Side-chain changes in a minibinder for an RNase H domain

The binder covers a mixed surface on its target, an RNase H type-1 domain-containing protein from Eubacteriales. An exposed strand offers backbone hydrogen bonds, a tyrosine and a proline offer rings to pack against, and polar loops lie alongside.

Target sequence: MIKAYLVGISNYIEGEDIEVRYHIYNDQELICKKSVFLAYKKPAIVNLAAVIIILKELEKNIGDEIIINVNDSALNEQIRGTTKTKNIDVLKMANTAREELNKFGNSLTIVDISPNWVELAKWNEELKL

Starting minibinder, 63 residues: SLRNYRLRFQHGWSPDTLVIFGEIRDRETGEVLQEFYAPARRPIDPNELDDEIIRRVAEESLQ

A model of the two together, with the target as the first chain:
Amino acid sequence: MIKAYLVGISNYIEGEDIEVRYHIYNDQELICKKSVFLAYKKPAIVNLAAVIIILKELEKNIGDEIIINVNDSALNEQIRGTTKTKNIDVLKMANTAREELNKFGNSLTIVDISPNWVELAKWNEELKL
Amino acid sequence: SLRNYRLRFQHGWSPDTLVIFGEIRDRETGEVLQEFYAPARRPIDPNELDDEIIRRVAEESLQ
């Protein structure tokens, strides 16, 4: 089973590049630890951009059972397209994320760990700034 | 005002409350001066999150 931890990191005030940081484990063995830098993204779409990046990294693992742990309770509704919004940047980025996600069928799950203080503590320790 | 500092941060929700985790850094040297944790005081629409909302939430936490 593939387990990943994902975060989008922003720099406020200067409009600097964002960092997409992820760690990927296969059966508790660390197999990937990367940071990918992207041009500035508005805060509303940073975590969506992060999802797109890690899904592209994981394309070689299509067919594996995959869990991506995120700290964002809005993300799954945005990707599913069930949130009511007129924000075109969100709609476009979410649609791209959904297209990438669909390549995995039912084998990949994005898990919001924000309601689970134990898992949130692990996520924070894993992805420290 | 956070104008004289750099912020390096991540945001999430717990579960419907925006939370910002980050570092306040010296603008010139990049040295980490302080870590911060800033829950928003009011619900924020995640689809409308922008830099002004981030700045306001962060500044309120520093009082």

The binder's first strand pairs with target Ser10 and Tyr12, while a later loop and helix lie against target Pro43 and Ala44. Every structure and outcome here is computed, and none rests on a binding measurement. Each mutant is made from, and compared with, the best design so far, called the template. Residues belong to the binder unless marked as the target's.

1. Arg27 to Lys with Leu49 to Phe gives a large predicted loss. Lysine drops the salt bridge to target Glu14. Leu49 sits against target Pro43 and Ala44 and bonds to the latter's backbone, whereas phenylalanine keeps only the alanine packing. Nearby Asn47 also loses hydrogen bonds, so the ring may displace the loop.

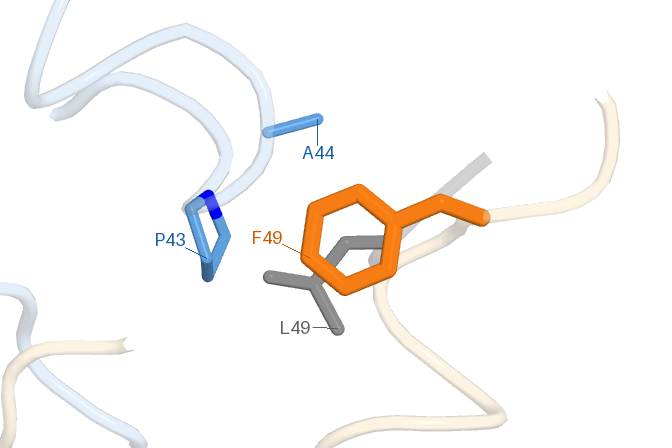
Leu49 to Phe beside target Pro43 and Ala44, with the old side chain gray, the new one orange and target residues blue. Here and below, any dashes link polar atoms that lie close in one sampled model; the text follows the consensus of the predictions, so the two can differ.

2. With Trp13 to Phe and Asp51 to Asn, predicted binding is much weaker. In the template, Trp13 rests on target Asp72, and Asp51 hydrogen-bonds to target Tyr40. The mutant cannot be placed reliably, so this pair alone does not show which change is responsible.

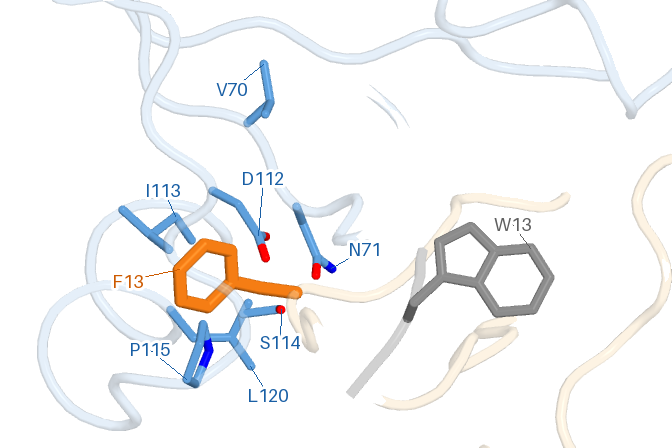
Trp13 to Phe, shown with target Asn71, Ser114 and Leu120.

3. Glu23 to Gln and Glu48 to Gln bring a predicted gain, and both enter the template. Glu23 only grazes target Leu129, but Gln23 packs against it and hydrogen-bonds to its backbone. Gln48 has no lasting contact. Removing negative charge may suit a site with several acidic groups. The gain comes despite Arg27 losing its salt bridge, which suggests that bridge is dispensable.

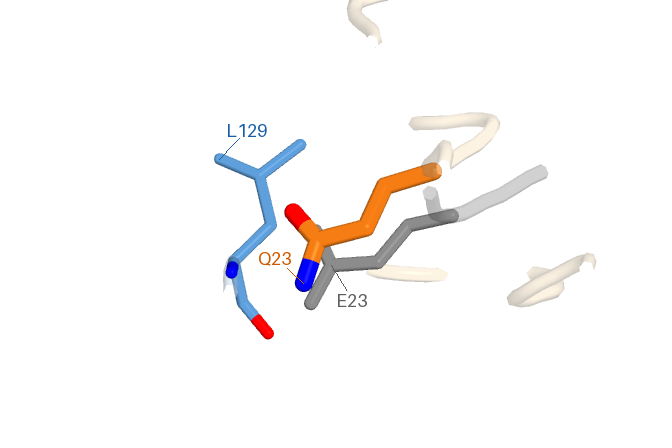
Glu23 to Gln next to target Leu129.

4. Changing His11 to Asn and Trp13 to Thr causes a large predicted loss. His11 touches the target only lightly, while Trp13 lies against target Asp72 and Ser73. No dependable complex emerges. Both tryptophan replacements fare badly, hinting that its broad ring matters, though neither is tested alone.

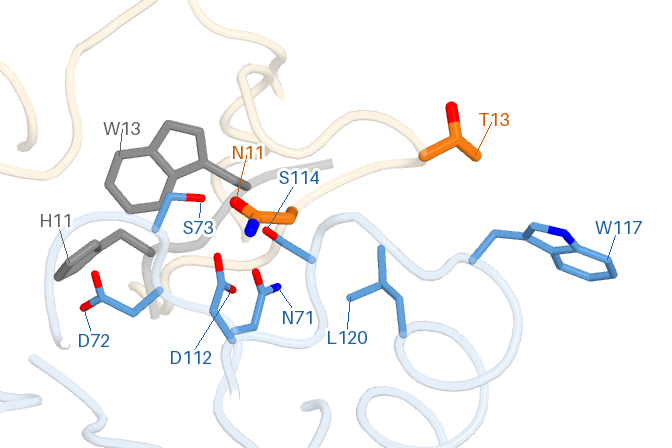
Trp13 to Thr and His11 to Asn near target Asn71, Asp72 and Ser73.

5. Phe21 to Glu with Arg55 to Phe leaves predicted binding about the same, and the template stays. Position 21 gives up its packing against target Lys128 and Leu129. Position 55 loses hydrogen bonds to target Tyr12 and Tyr40, but still covers the former and now reaches target Pro43. Nonpolar contact may make up for what is lost.

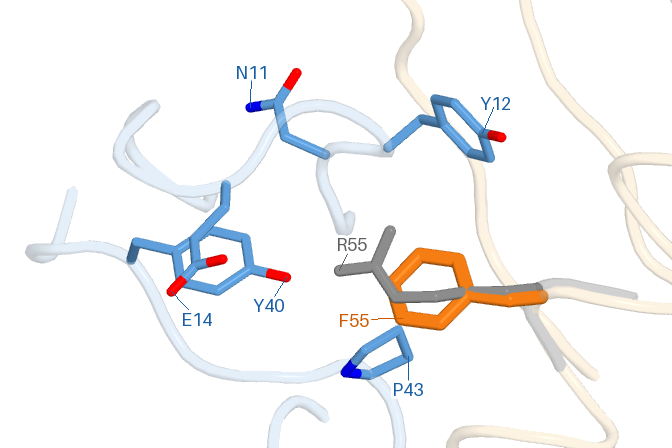
Arg55 to Phe among target Tyr12, Tyr40 and Pro43.

6. After Phe9 to Tyr and Arg55 to Ile, predicted binding is stronger, and this mutant becomes the template. Tyr9 keeps the backbone pairing with target Ser10 but sheds packing against target Tyr12 and Pro43, while His11 settles against that proline. Ile55 stays on target Tyr12 without arginine's hydrogen bonds. A compact hydrophobic group may suit that ring, although the contacts do not clearly explain the gain.

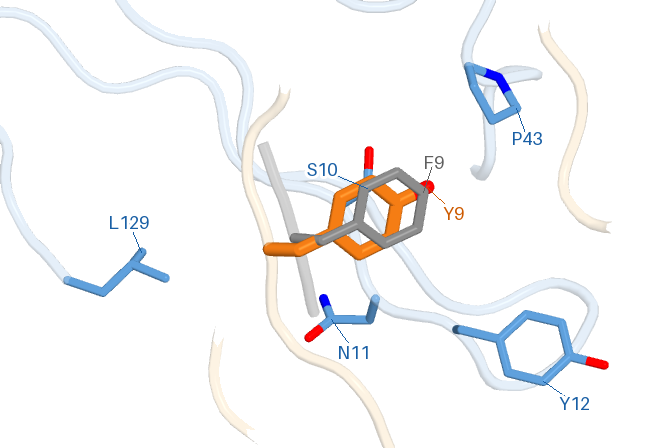
Phe9 to Tyr with target Ser10, Tyr12 and Pro43.

7. Tyr9 to Phe, a reversal, together with Asn47 to Asp makes no appreciable predicted difference, so neither is kept. Either ring pairs with target Ser10 through the backbone. Asp47 retains the bonds to target Gln78 and Asn87 and switches another from target Thr83 to Thr85. Both swaps nearly preserve shape, which probably explains the tolerance.

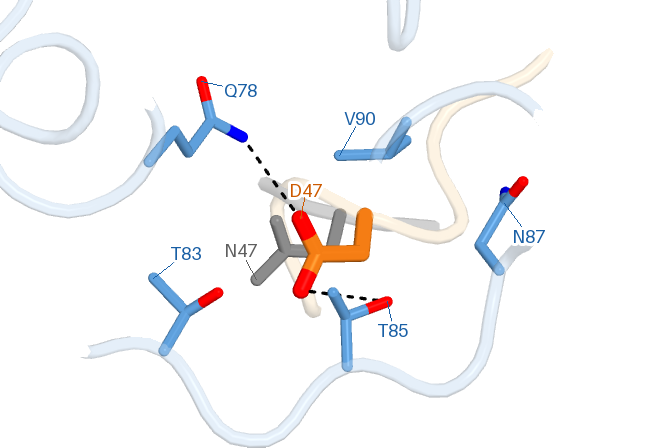
Asn47 to Asp amid target Gln78, Thr83, Thr85 and Asn87.

8. Arg6 to Tyr plus Asp50 to Leu makes predicted binding far weaker, with no trustworthy bound arrangement. Arg6 leans on target Ile13 and forms a salt bridge with target Glu16, which tyrosine cannot reproduce. Asp50 hardly meets the target, but aspartates just before a helix often stabilize its first turn, so either change could matter.

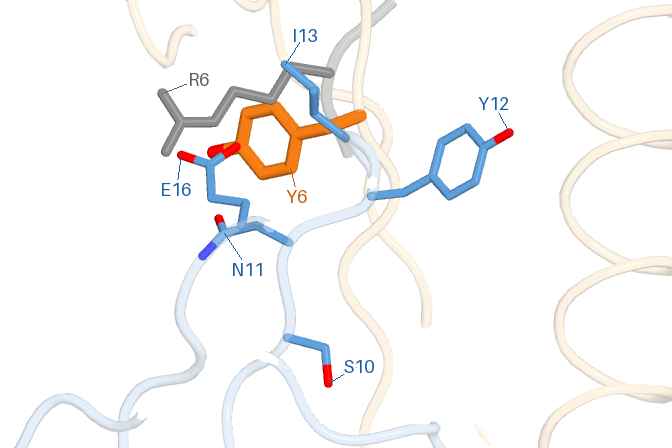
Arg6 to Tyr near target Ile13 and Glu16.

9. With Tyr5 to Phe and Gly22 to Ala, predicted binding is essentially unchanged, and the template is retained. Both positions merely brush the target before and after. Some packing shifts elsewhere, but these modest changes at the rim appear to matter little.

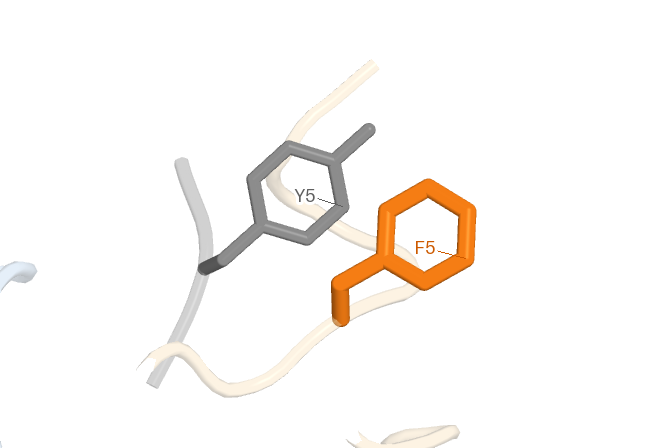
Tyr5 to Phe, with no target residue close enough to draw.

10. Gln10 to Met and Asp50 to Ala produce a large predicted loss. Gln10 nestles against target Val7 and Trp123 in the template, and the mutant's placement is too uncertain to compare. Methionine could in principle pack there too, so the contacts offer no clear cause. The recurrence of Asp50 suggests a structural role for it.

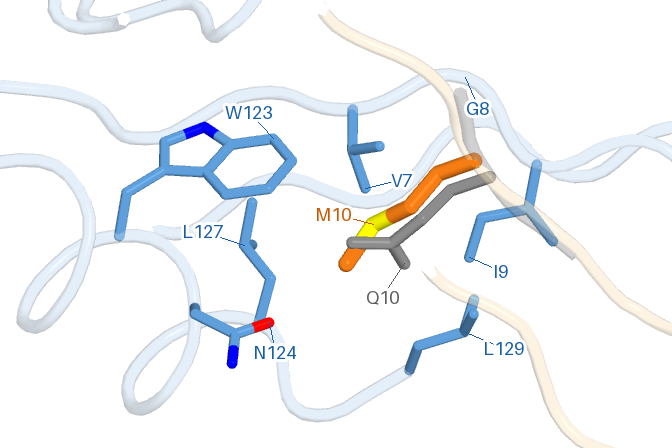
Gln10 to Met beside target Val7, Trp123 and Leu129.

11. Pairing Leu49 to Val with Ile54 to Glu leaves predicted binding much weaker and the complex poorly defined. Both original side chains press on target Pro43. Valine has less reach, and glutamate brings charge to a nonpolar ring, so each could undermine this patch.

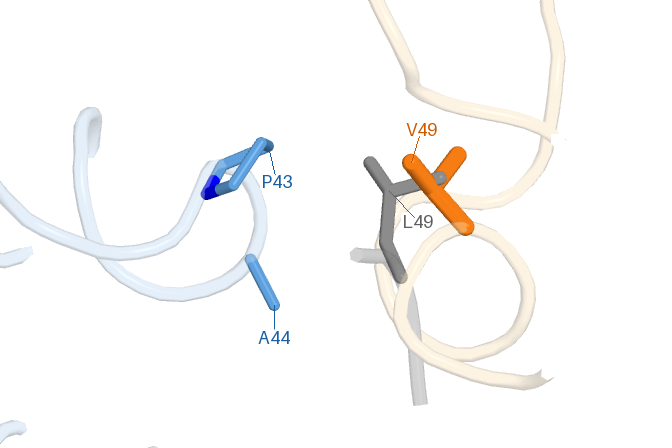
Leu49 to Val by target Pro43 and Ala44.

12. Leu49 to Pro with Ile54 to Leu also gives a large predicted loss. Leu54 still meets target Pro43, but Pro49 loses the packing and the backbone bond to target Ala44. Proline has no amide hydrogen and restricts the backbone, making it the likelier cause. Asp51 also loses packing against target Tyr12 and Tyr40.

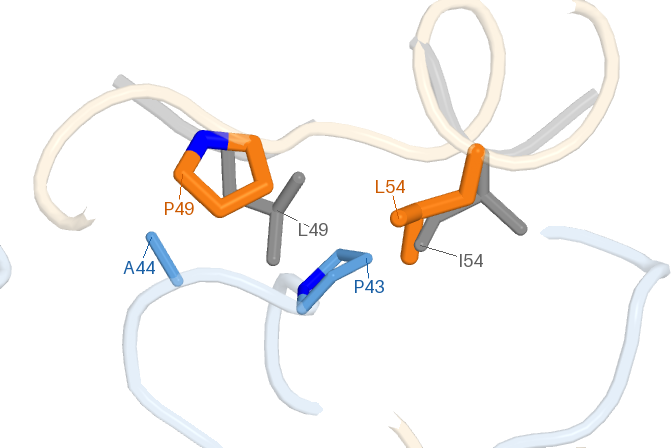
Leu49 to Pro and Ile54 to Leu with target Pro43 and Ala44.

13. Phe21 to Thr and Asp51 to Asn yield a predicted gain, and both are carried forward. Position 21 goes from faint contact to none that persists. Asn51 keeps the hydrogen bond to target Tyr40 and still packs against target Tyr12 and Pro43, where a neutral amide may be easier to bury than a charge. Trp13 adds backbone bonds to target Ser73. Since Asn51 is tolerated here, suspicion for mutant 2 falls on Trp13 to Phe.

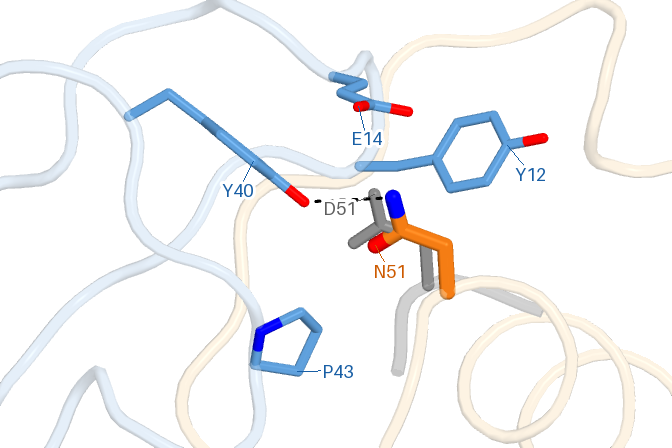
Asp51 to Asn among target Tyr12, Glu14, Tyr40 and Pro43.

14. Changing Tyr5 to Ile and Leu7 to Gln sharply weakens predicted binding, leaving no convincing complex. Tyr5 is peripheral, and Leu7 bonds to target Tyr12 through its backbone, as glutamine also could. The contacts do not explain the loss, though leucine may help hold the strand in shape.

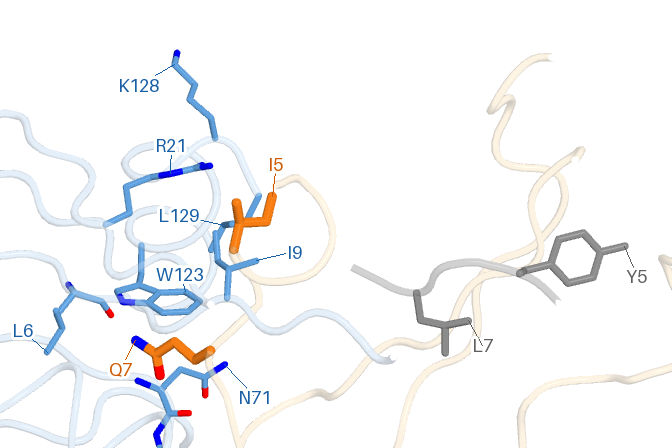
Leu7 to Gln and Tyr5 to Ile, shown with target Ile9, Arg21 and Trp123.

15. Pro46 to Tyr with Ile55 to Gly leads to a steep predicted loss, and the binder's position becomes uncertain. Pro46 ordinarily rests on target Ala74, and Ile55 on target Tyr12. Tyrosine may be too bulky for the loop, while glycine removes a packing side chain and may loosen the helix.

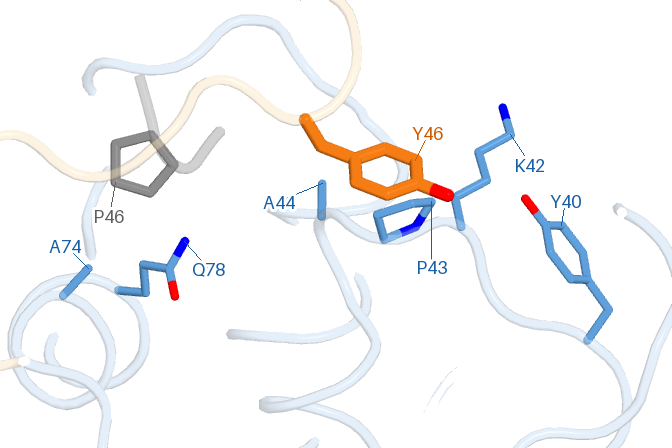
Pro46 to Tyr, shown with target Pro43, Ala74 and Gln78.

16. With Pro15 to Val and Asn47 to Gln, predicted binding is far weaker. In the template, the Pro15 backbone bonds to target Ser73, and Asn47 bonds to target Gln78 and Asn87. The mutant yields no reliable contacts. Valine may relax the turn, or the longer glutamine may misplace its amide.

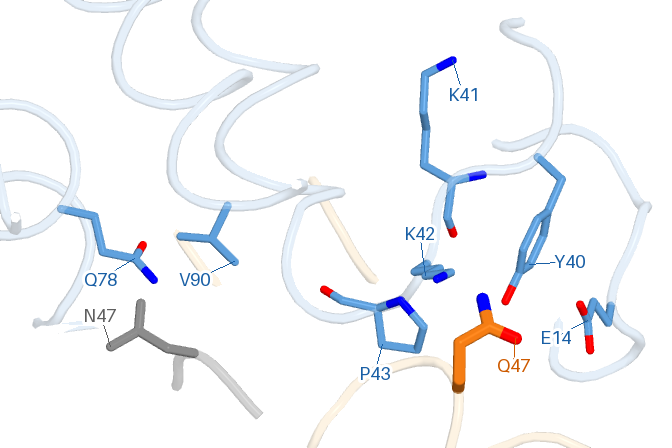
Asn47 to Gln, shown with target Pro43, Gln78 and Val90.

17. Tyr9 to Leu and Gly12 to Arg result in a large predicted loss. Leu9 preserves the pairing with target Ser10, and Arg12 adds packing against target Asn71 and Leu120. However, its neighbors His11 and Trp13 lose backbone bonds to target Asn47 and Ser73, respectively. A long side chain in place of glycine may push the strand away.

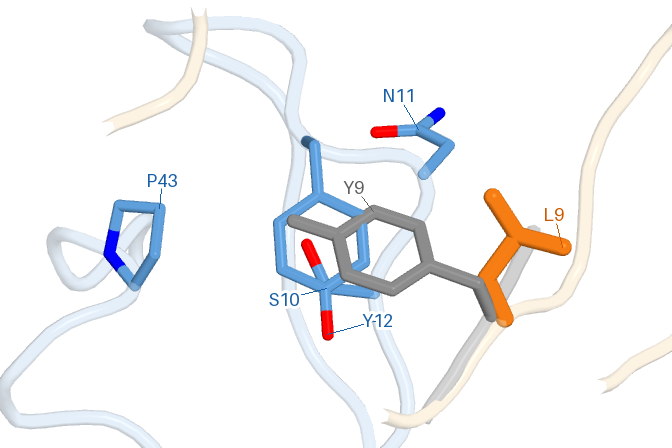
Tyr9 to Leu beside target Ser10 and Tyr12.

The best design overall is mutant 13, with predicted binding far stronger than at the start. It carries Phe9 to Tyr, Phe21 to Thr, Glu23 to Gln, Glu48 to Gln, Asp51 to Asn and Arg55 to Ile.

Final sequence: SLRNYRLRYQHGWSPDTLVITGQIRDRETGEVLQEFYAPARRPIDPNQLDNEIIIRVAEESLQ

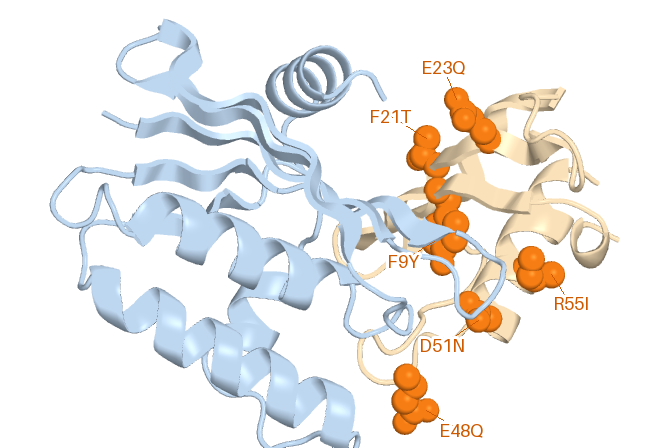
The final complex, with the target pale blue, the binder pale orange and side chains that differ from the start as orange spheres.

Because the changes come in pairs, the needs of single positions are inferences. The predictions favor a strand that bonds through its backbone to target Ser10, Tyr12 and Ser73. Along it, they prefer leucine at 7, an aromatic ring at 9, glutamine at 10, glycine at 12 and tryptophan at 13, with Arg6 and Arg8 facing target Glu16 and Glu19.

Around target Tyr12, Pro43 and Ala44, they favor leucine at 49, hydrophobic side chains at 54 and 55, and a neutral hydrogen-bonding group at 51. Position 47 suits a short polar residue, asparagine or aspartate, directed at target Gln78. Neutral amides at 23 and 48 are preferred to acids, while position 21 is permissive.

The predictions argue against replacing Leu49 or Asp50, shrinking Trp13, crowding position 12, putting charge at 54 or removing the loop prolines at 15 and 46. Above all, they favor side chains that cover the target's nonpolar rings while leaving the backbone hydrogen bonds intact.